Biochemist: The target is an aminoacyl-tRNA hydrolase from the Vequintavirinae, a group of bacteriophages, and the binder is an antibody Fv. Residues are numbered sequentially along each chain shown, so these are not standard antibody numbers.
Target sequence: MYFLVNQYIMGIQAGIQPGHAACELLADYWDEPRDNPKVKLIEQWLKKDKTFIVLDGGYQQRMYEFADKIPSSIPFAYFHEEEDALNGALTAIAFVLPDYFYDVKLDEDGEAPAGYFEEGDFCQWVDFTETERNFITELKKFHLKRG
Starting Fv, heavy-chain and light-chain variable domains: VH: QVQLQQSDAELVKPGASVKISCKASGYNANKHNMHWAKQKPEQGLEWIGYILPESGYIKYNEKFKGKATLTADKSSSTAYMQLNSLTSEDSAVYFCKRTNIDHWGQGTTLTVSS VL: DIQMTQSPASLSVSVGETVTITCRASENVYEELAWYQQKQGKSPQLLVYAASILADGVPSRFSGSGSGTQYSLKINSLQSEDFGSYYCQHLYETPYTFGGGTRLEIK

Computed backbone of the complex, before any changes:
Amino acid sequence: MYFLVNQYIMGIQAGIQPGHAACELLADYWDEPRDNPKVKLIEQWLKKDKTFIVLDGGYQQRMYEFADKIPSSIPFAYFHEEEDALNGALTAIAFVLPDYFYDVKLDEDGEAPAGYFEEGDFCQWVDFTETERNFITELKKFHLKRG
Amino acid sequence: QVQLQQSDAELVKPGASVKISCKASGYNANKHNMHWAKQKPEQGLEWIGYILPESGYIKYNEKFKGKATLTADKSSSTAYMQLNSLTSEDSAVYFCKRTNIDHWGQGTTLTVSS
Amino acid sequence: DIQMTQSPASLSVSVGETVTITCRASENVYEELAWYQQKQGKSPQLLVYAASILADGVPSRFSGSGSGTQYSLKINSLQSEDFGSYYCQHLYETPYTFGGGTRLEIK
Repeated sequence: MYFLVNQYIMGIQAGIQPGHAACELLADYWDEPRDNPKVKLIEQWLKKDKTFIVLDGGYQQRMYEFADKIPSSIPFAYFHEEEDALNGALTAIAFVLPDYFYDVKLDEDGEAPAGYFEEGDFCQWVDFTETERNFITELKKFHLKRG
Repeated sequence: QVQLQQSDAELVKPGASVKISCKASGYNANKHNMHWAKQKPEQGLEWIGYILPESGYIKYNEKFKGKATLTADKSSSTAYMQLNSLTSEDSAVYFCKRTNIDHWGQGTTLTVSS
Repeated sequence: DIQMTQSPASLSVSVGETVTITCRASENVYEELAWYQQKQGKSPQLLVYAASILADGVPSRFSGSGSGTQYSLKINSLQSEDFGSYYCQHLYETPYTFGGGTRLEIK
């Protein structure tokens, strides 16, 4: 599961705020049908990997603008603090991507790779879709959150 | 069950203002963007903007800035769109919809007539 | 702003025929494209999202395809309940503009 965390969230809160956003995302899909493609992504993460990838999201306006670019096939959730904490600021966004996004790096020109090797009975090359390549490019503009 | 219930049709005079409501039920409405769209008779649809009720964050289509004002009441799970300085060009059916590209309200017909 | 050009504007066809409706974007929308059906006097209903993913409960005679700036909705073996208006909308970046619509009428 991937997270953008607000740049002003530091220390232990950089772990807590993603946890809240993850709970919001799970709650949103709690009663959804199992054949929903977004539910399948969430279940794959929940039952197999459970990895958190925590990125520095910058300030909240940049995080909202990124959220507008999350593909419609990708489940995501906002987390905002309470009004009496940080004036209800957007502190985290959680989203789940297919497992083949892990370890993806931009090429020398700063562009997403054309595809990946899918492991199974034999390694096969699979092309990223145009949507996936564009989103990888946007996603890789963010770096890991420094604790 | 997700439902978006909009306020009744409005007949108003030019220069007036109107406030259209959209009451959400069957999901946590405060956590999701609420979008608004305009449809003129026999014309296409126009996207107006969205509001996230939890934070009050709003994104407008630039064409509708100054014409439309989006608000939300978190306690009643109701989103509002106010339209100002009405002209005959504002006569249309207005829809609210949930961000996940599904579930539209039933529409509110606005007629601006002298 | 990204403009969506939808064609044809209207189409008269018979039950059992196959129909294709197209949308062209002025810029790449990266397959963030939805198709809606609207029956007269009703709200639009989602048919397809992400260019090719059928919405829940939509019959398999509907299919979406396309990439870049060119997208299509195909209806195989048209049924009487399929007559109405059809709209595309891109969801890549705000403003989320719609196509001009296609009215599908019985011949």
How does the starting design sit?

Structural biologist: One thing first: every structure and every binding effect we discuss is a computer's prediction, not a laboratory measurement. In the model, both chains touch the target. Heavy-chain Lys31 forms a salt bridge with the target's Glu24, and heavy-chain Lys74 forms one with its Glu83. CDR-H2 supplies Tyr50, which hydrogen-bonds to the target's Asp68, Leu52, which packs against Tyr78 and His80, and Tyr57, which meets Gln61 and Tyr64. On the light chain, Glu32 hydrogen-bonds to the target's Ser72 and Tyr30 lies against Glu130 and Asn134. Less comfortably, light-chain Glu31 and Asp56 sit near the target's acidic Glu130 and Asp35.

Biochemist: Start with heavy-chain D102E in CDR-H3. It keeps the negative charge and lengthens the side chain. How does that mutant do?

Structural biologist: It outperforms the starting design in silico, so it becomes the baseline. The contacts don't say why: neither Asp102 nor Glu102 has a steady contact with the target.

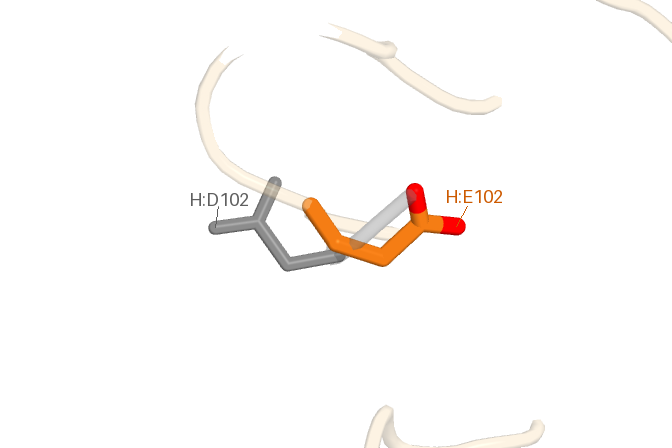
Close-up of heavy-chain D102E, old side chain gray and new one orange; no target residue (blue elsewhere) is close enough to be drawn. Throughout, dashed lines are the polar contacts of just the one model drawn; the text counts only contacts that most of the models share.

Biochemist: Next, two substitutions together: heavy-chain Y57A in CDR-H2 and light-chain Y30Q in CDR-L1. Both remove an aromatic ring.

Structural biologist: The pair is expected to hurt badly, and the baseline stays. Heavy-chain Tyr57 hydrogen-bonds to the target's Gln61 and packs on Tyr64; Ala57 keeps only some packing on Tyr64. Light-chain Gln30 holds its place against Glu130 and Asn134, keeps the backbone hydrogen bond to Thr131 and adds one to Asn134. The hydrogen bond from heavy-chain Asn33 to the target's Tyr78 also disappears. The visible losses are on the heavy chain, which may point to Y57A, but the pair can't be separated.

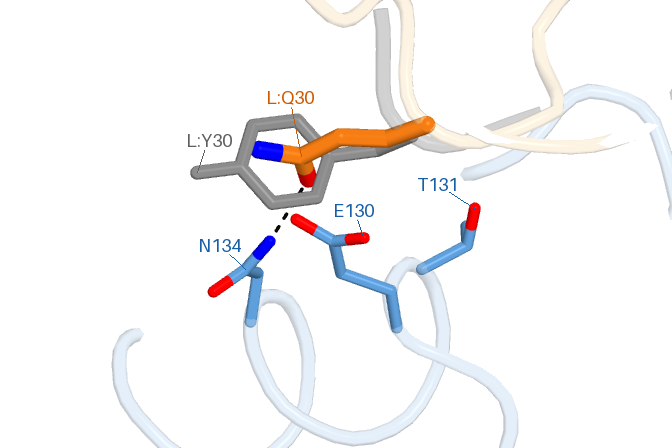
Close-up of light-chain Y30Q with the target's Glu130, Thr131 and Asn134.

Biochemist: Now two light-chain substitutions: Y49P, at a framework position beside CDR-L2, and E93D in CDR-L3.

Structural biologist: This mutant underperforms the baseline in silico by a wide margin and is dropped. Tyr49 packs on the target's Ser72, while Glu93 has no steady contact. The model can't place the mutant reliably against the target, so there are no new contacts to read. Proline does remove a large aromatic side chain, a plausible part of the problem, but the two changes came together.

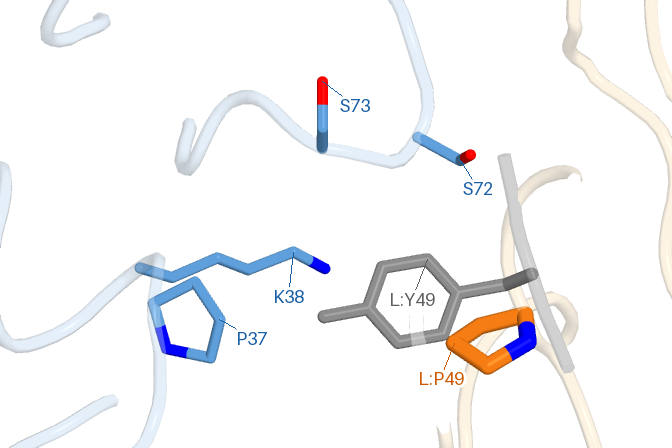
Close-up of light-chain Y49P, laid onto the earlier design's pose, with the target's Pro37, Lys38, Ser72 and Ser73.

Biochemist: Back to CDR-H3, with heavy-chain T99H. A small polar residue gives way to an aromatic one.

Structural biologist: That substitution is computed to be favorable, and the mutant becomes the baseline. Thr99 has no steady contact; His99 packs on the target's Phe76. The likely gain is ring against ring. It comes even though the salt bridge between heavy-chain Lys59 and the target's Asp68 is missing from this model.

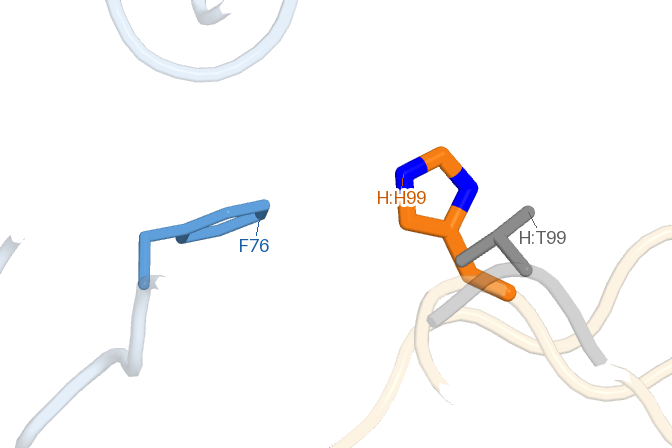
Close-up of heavy-chain T99H with the target's Phe76.

Biochemist: Two more on the heavy chain: E54A in CDR-H2 and N100Q in CDR-H3. One removes a charge, the other extends an amide side chain.

Structural biologist: Together they outperform the baseline in silico, so both are carried forward. Glu54 hydrogen-bonds to the target's His80 and packs on it; Ala54 keeps only the packing. Asn100 simply packs on Phe76. Gln100 keeps that packing, and its side chain hydrogen-bonds to the target's Tyr29 and to the backbone of Phe76, while its own backbone bonds to Lys38. The longer amide probably reaches partners that asparagine misses. Even so, no mutant tests either substitution alone, so the credit stays shared.

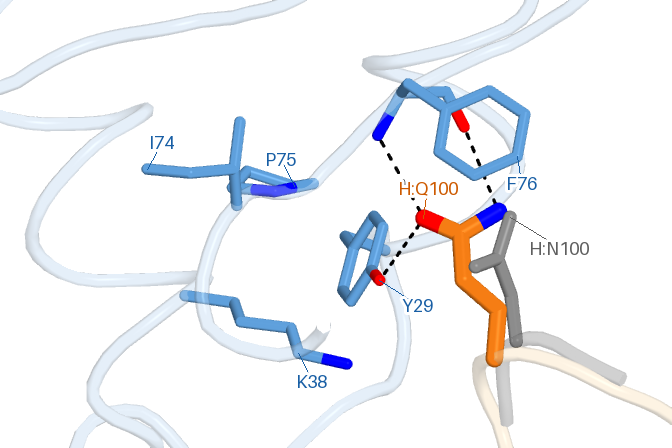
Close-up of heavy-chain N100Q with the target's Tyr29, Lys38, Ile74, Pro75 and Phe76.

Biochemist: On the light chain, what about Y30F in CDR-L1 with Y96K in CDR-L3? The first only loses a hydroxyl; the second swaps an aromatic ring for a positive charge.

Structural biologist: The mutant is expected to be neutral, so the baseline is kept. Phe30 repeats what Tyr30 does: it packs on the target's Glu130 and Asn134, with the backbone hydrogen bond to Thr131. The hydroxyl therefore seems dispensable. At position 96, tyrosine and lysine alike make only slight contact with Asp68, so the new charge finds no clear partner.

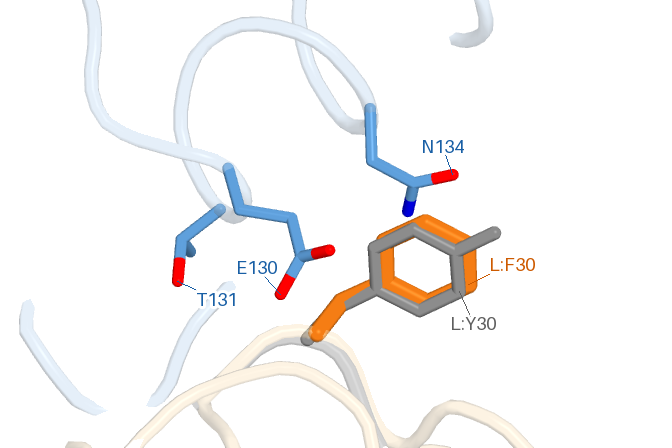
Close-up of light-chain Y30F with the target's Glu130, Thr131 and Asn134.

Biochemist: And light-chain V29I, next door in CDR-L1? It adds one methylene to a nonpolar side chain.

Structural biologist: No real change is predicted, and the baseline stands. Neither Val29 nor Ile29 has a steady contact with the target, which fits a small change away from the interface.

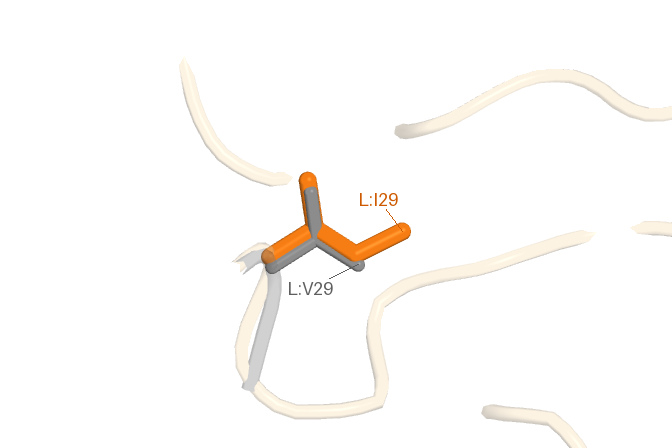
Close-up of light-chain V29I; no target residue is close enough to be drawn.

Biochemist: Consider heavy-chain Q100L together with light-chain Y30N. One trades an amide for a greasy side chain, the other a ring for a small amide.

Structural biologist: That pair is computed to be strongly unfavorable, and it is not kept. Leu100 still packs on the target's Phe76, but the hydrogen bonds to Tyr29, Lys38 and the Phe76 backbone are gone. Neighboring heavy-chain Ile101 also loses its packing on Glu32. On the light chain, Asn30 keeps the backbone bond to Thr131 and gains a hydrogen bond to Asn134, but gives up the packing on Glu130 and Asn134. Leucine can't replace the amide's hydrogen bonds, a likely contributor, though the shares of the two substitutions are unknown.

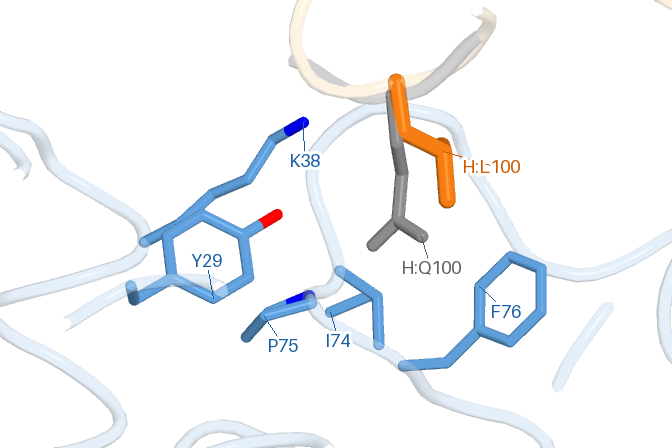
Close-up of heavy-chain Q100L with the target's Tyr29, Lys38, Ile74, Pro75 and Phe76.

Biochemist: Light-chain E31L and E32R, side by side in CDR-L1, remove two negative charges and add a positive one. With so much acid on the target, what happens?

Structural biologist: The double mutant is expected to hurt badly, so the baseline remains. Glu31 makes only light contact with the target's Thr129 and Thr131, and Leu31 gains packing on Glu130 and Thr131. Glu32, however, hydrogen-bonds to Ser72, both side chain and backbone, and packs on Pro71. Arg32 abandons all that for the target's Lys69, packing on it and bonding to its backbone. Placing arginine beside lysine puts like charges together, which probably doesn't help. Light-chain Ala50 loses its backbone bond to Ser72 as well.

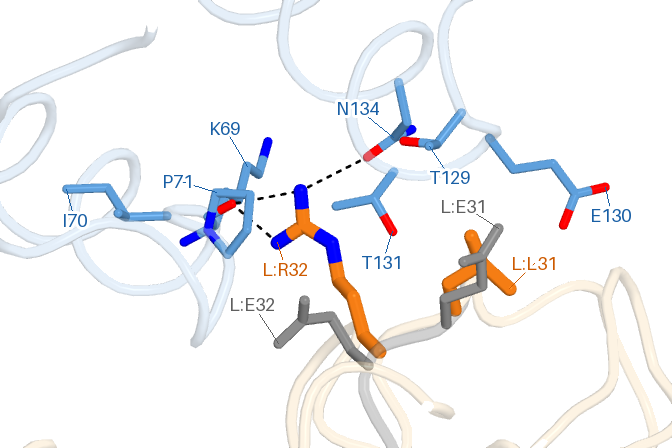
Close-up of light-chain E31L and E32R with the target's Lys69, Ile70, Pro71, Thr129, Glu130, Thr131 and Asn134.

Biochemist: Heavy-chain N33L in CDR-H1, then. It swaps a polar side chain for a nonpolar one of similar size.

Structural biologist: It is predicted to perform on a par with the baseline, which stays in place. Asn33 hydrogen-bonds to the target's Tyr78, and Leu33 only grazes that residue. The bond seems to be worth little here, perhaps because heavy-chain His99 packs on Phe76 in this mutant, a contact that comes and goes between models.

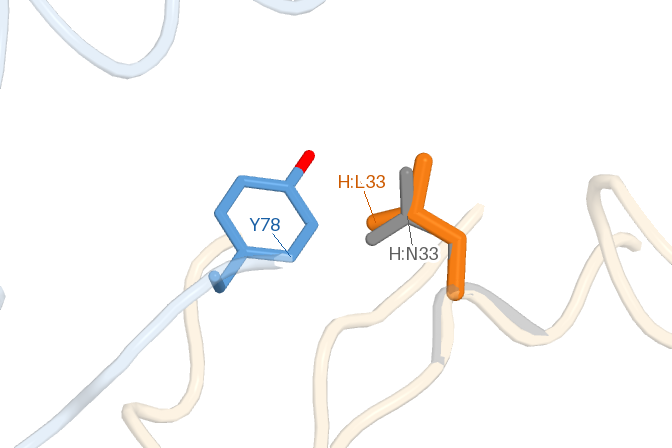
Close-up of heavy-chain N33L with the target's Tyr78.

Biochemist: Still in CDR-H1, heavy-chain N28D adds a negative charge.

Structural biologist: It is computed to be neither favorable nor unfavorable, and the baseline is unchanged. Residue 28 has no steady contact with the target as asparagine or as aspartate, so the charge has little to act on nearby.

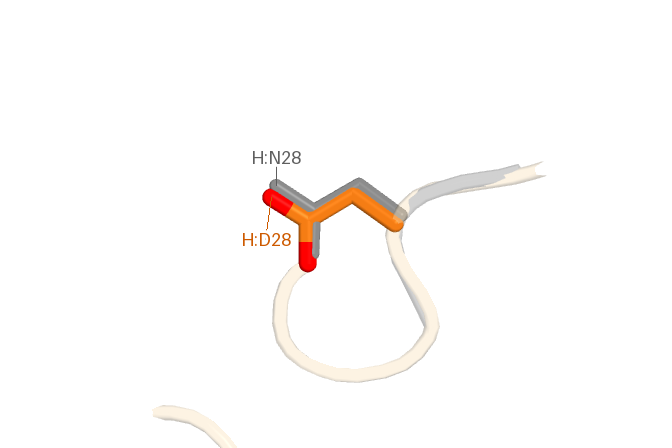
Close-up of heavy-chain N28D; no target residue is close enough to be drawn.

Biochemist: And heavy-chain M34L, one nonpolar side chain for another?

Structural biologist: This mutant neither outperforms nor underperforms in silico, so the baseline holds. Position 34 doesn't steadily touch the target either way, and its nonpolar character is preserved.

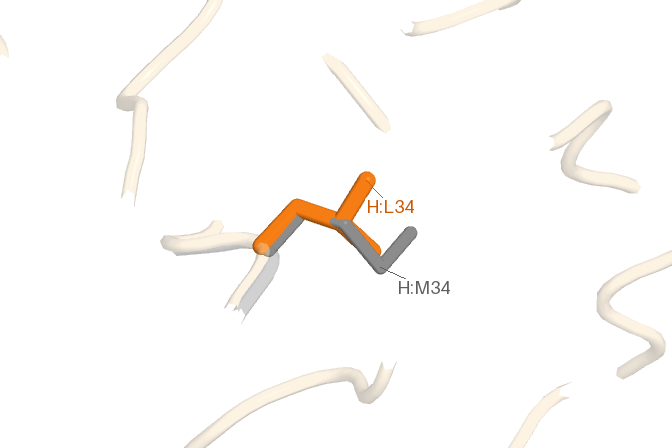
Close-up of heavy-chain M34L; no target residue is close enough to be drawn.

Biochemist: Now two tyrosines on the heavy chain: K31Y in CDR-H1 and Q100Y in CDR-H3.

Structural biologist: They are expected to hurt a great deal, and the baseline is retained. Lys31 loses its salt bridge with the target's Glu24, and Tyr31 packs on His80 instead. Tyr100 packs on Ser72 and Phe76 and keeps the backbone bond to Lys38, but the side-chain hydrogen bonds to Tyr29 and the Phe76 backbone vanish. Ile101 again loses Glu32. An uncharged ring can't replace lysine's salt bridge, one probable cost among several.

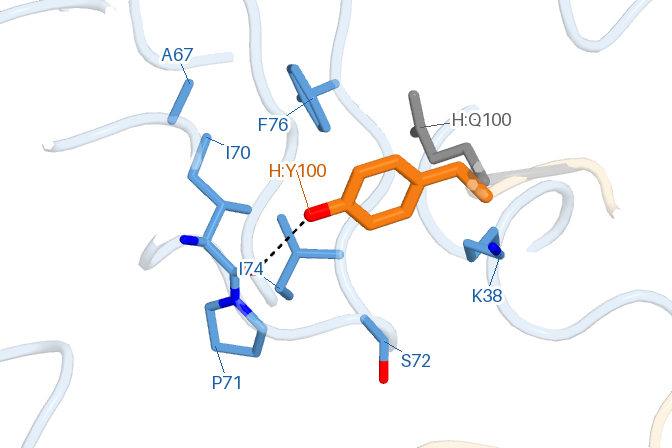
Close-up of heavy-chain Q100Y with the target's Lys38, Ala67, Ile70, Pro71, Ser72, Ile74 and Phe76.

Biochemist: Try that neighbor directly: heavy-chain I101W in CDR-H3, a much larger nonpolar side chain.

Structural biologist: It underperforms the baseline in silico, plainly though not drastically, and is set aside. Ile101 packs on the target's Asp28, Tyr29 and Glu32; Trp101 keeps the first two and loses Glu32. All three of Gln100's hydrogen bonds disappear too. Since this is a single substitution, the loss belongs to it; tryptophan's bulk probably disturbs the loop.

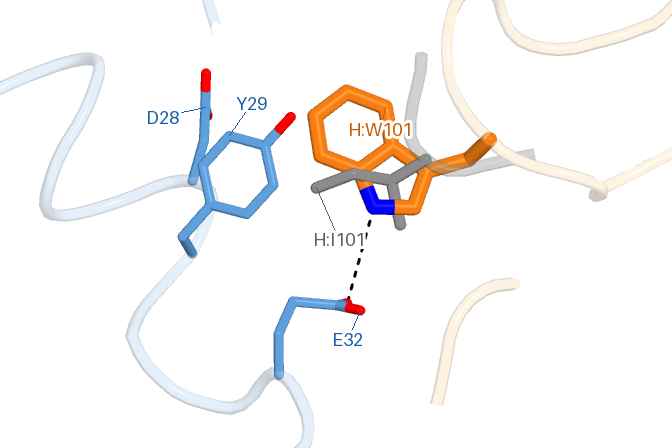
Close-up of heavy-chain I101W with the target's Asp28, Tyr29 and Glu32.

Biochemist: What if that position carries a positive charge: heavy-chain I101K, together with light-chain Y49N?

Structural biologist: The combination is computed to be highly unfavorable, and the baseline stays. Lys101 does gain a salt bridge with the target's Glu32, but Ile101's packing on Asp28 and Tyr29 goes, along with Gln100's three hydrogen bonds. Light-chain Tyr49 packs on Lys38 and Ser72, whereas Asn49 hardly reaches Ser72. One new salt bridge apparently doesn't cover those losses, however they divide between the two substitutions.

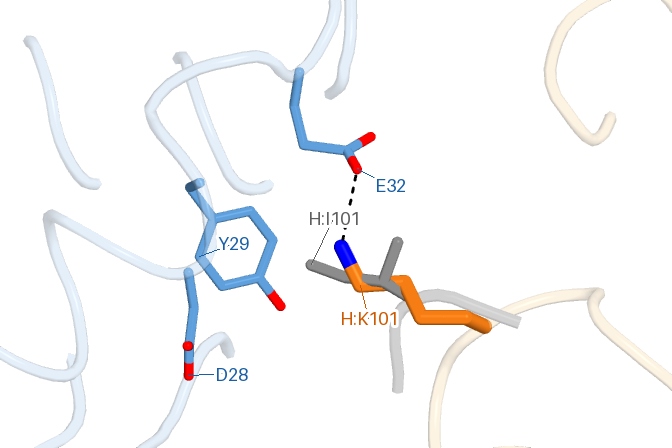
Close-up of heavy-chain I101K with the target's Asp28, Tyr29 and Glu32.

Biochemist: So which design stands at the end?

Structural biologist: The one carrying heavy-chain E54A, T99H, N100Q and D102E, with the light chain unchanged. It is predicted to be far better than the start, though whether it really binds is unknown.
Best design, heavy-chain and light-chain variable domains: VH: QVQLQQSDAELVKPGASVKISCKASGYNANKHNMHWAKQKPEQGLEWIGYILPASGYIKYNEKFKGKATLTADKSSSTAYMQLNSLTSEDSAVYFCKRHQIEHWGQGTTLTVSS VL: DIQMTQSPASLSVSVGETVTITCRASENVYEELAWYQQKQGKSPQLLVYAASILADGVPSRFSGSGSGTQYSLKINSLQSEDFGSYYCQHLYETPYTFGGGTRLEIK

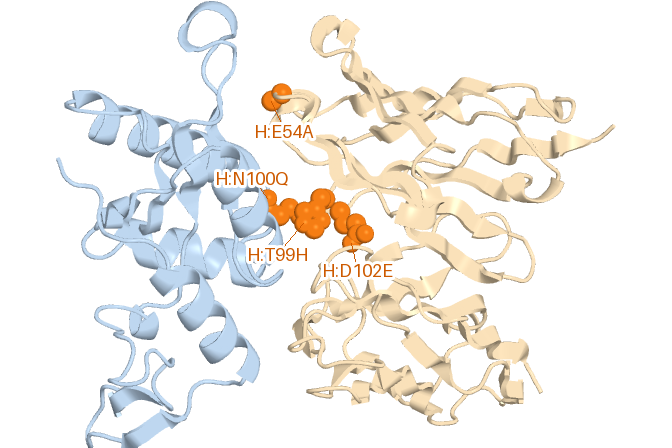
The whole final complex, target pale blue and binder pale orange, with the side chains that differ from the start shown as orange spheres.

Biochemist: What does this target want from a binder, then?

Structural biologist: The predictions favor a CDR-H3 that combines hydrogen bonding with modest nonpolar packing. At heavy-chain 100, glutamine suits the target's Tyr29 and Phe76; leucine and tyrosine both lose its side-chain bonds, though each was tested with a partner. At 101, isoleucine fits, tryptophan alone is worse, and lysine fails in a pair. An aromatic histidine at 99 is favored near Phe76, and glutamate at 102 is favored for reasons the contacts don't show.

Around that loop, keep heavy-chain Lys31 facing the target's acidic Glu24 and Tyr57 against Tyr64. On the light chain, keep Glu32 for Ser72 and a broad aromatic at 49 for Lys38 and Ser72. These four rest on paired substitutions, so hold them less firmly. Light-chain 30 accepts phenylalanine as well as tyrosine; the smaller amides appear only in failing pairs.

Avoid trading specific hydrogen bonds for bulk or grease, and don't assume that any added positive charge helps: beside the target's Lys69, it probably doesn't. Heavy-chain 28, 33 and 34 and light-chain 29 tolerate the changes tried, so they offer little leverage.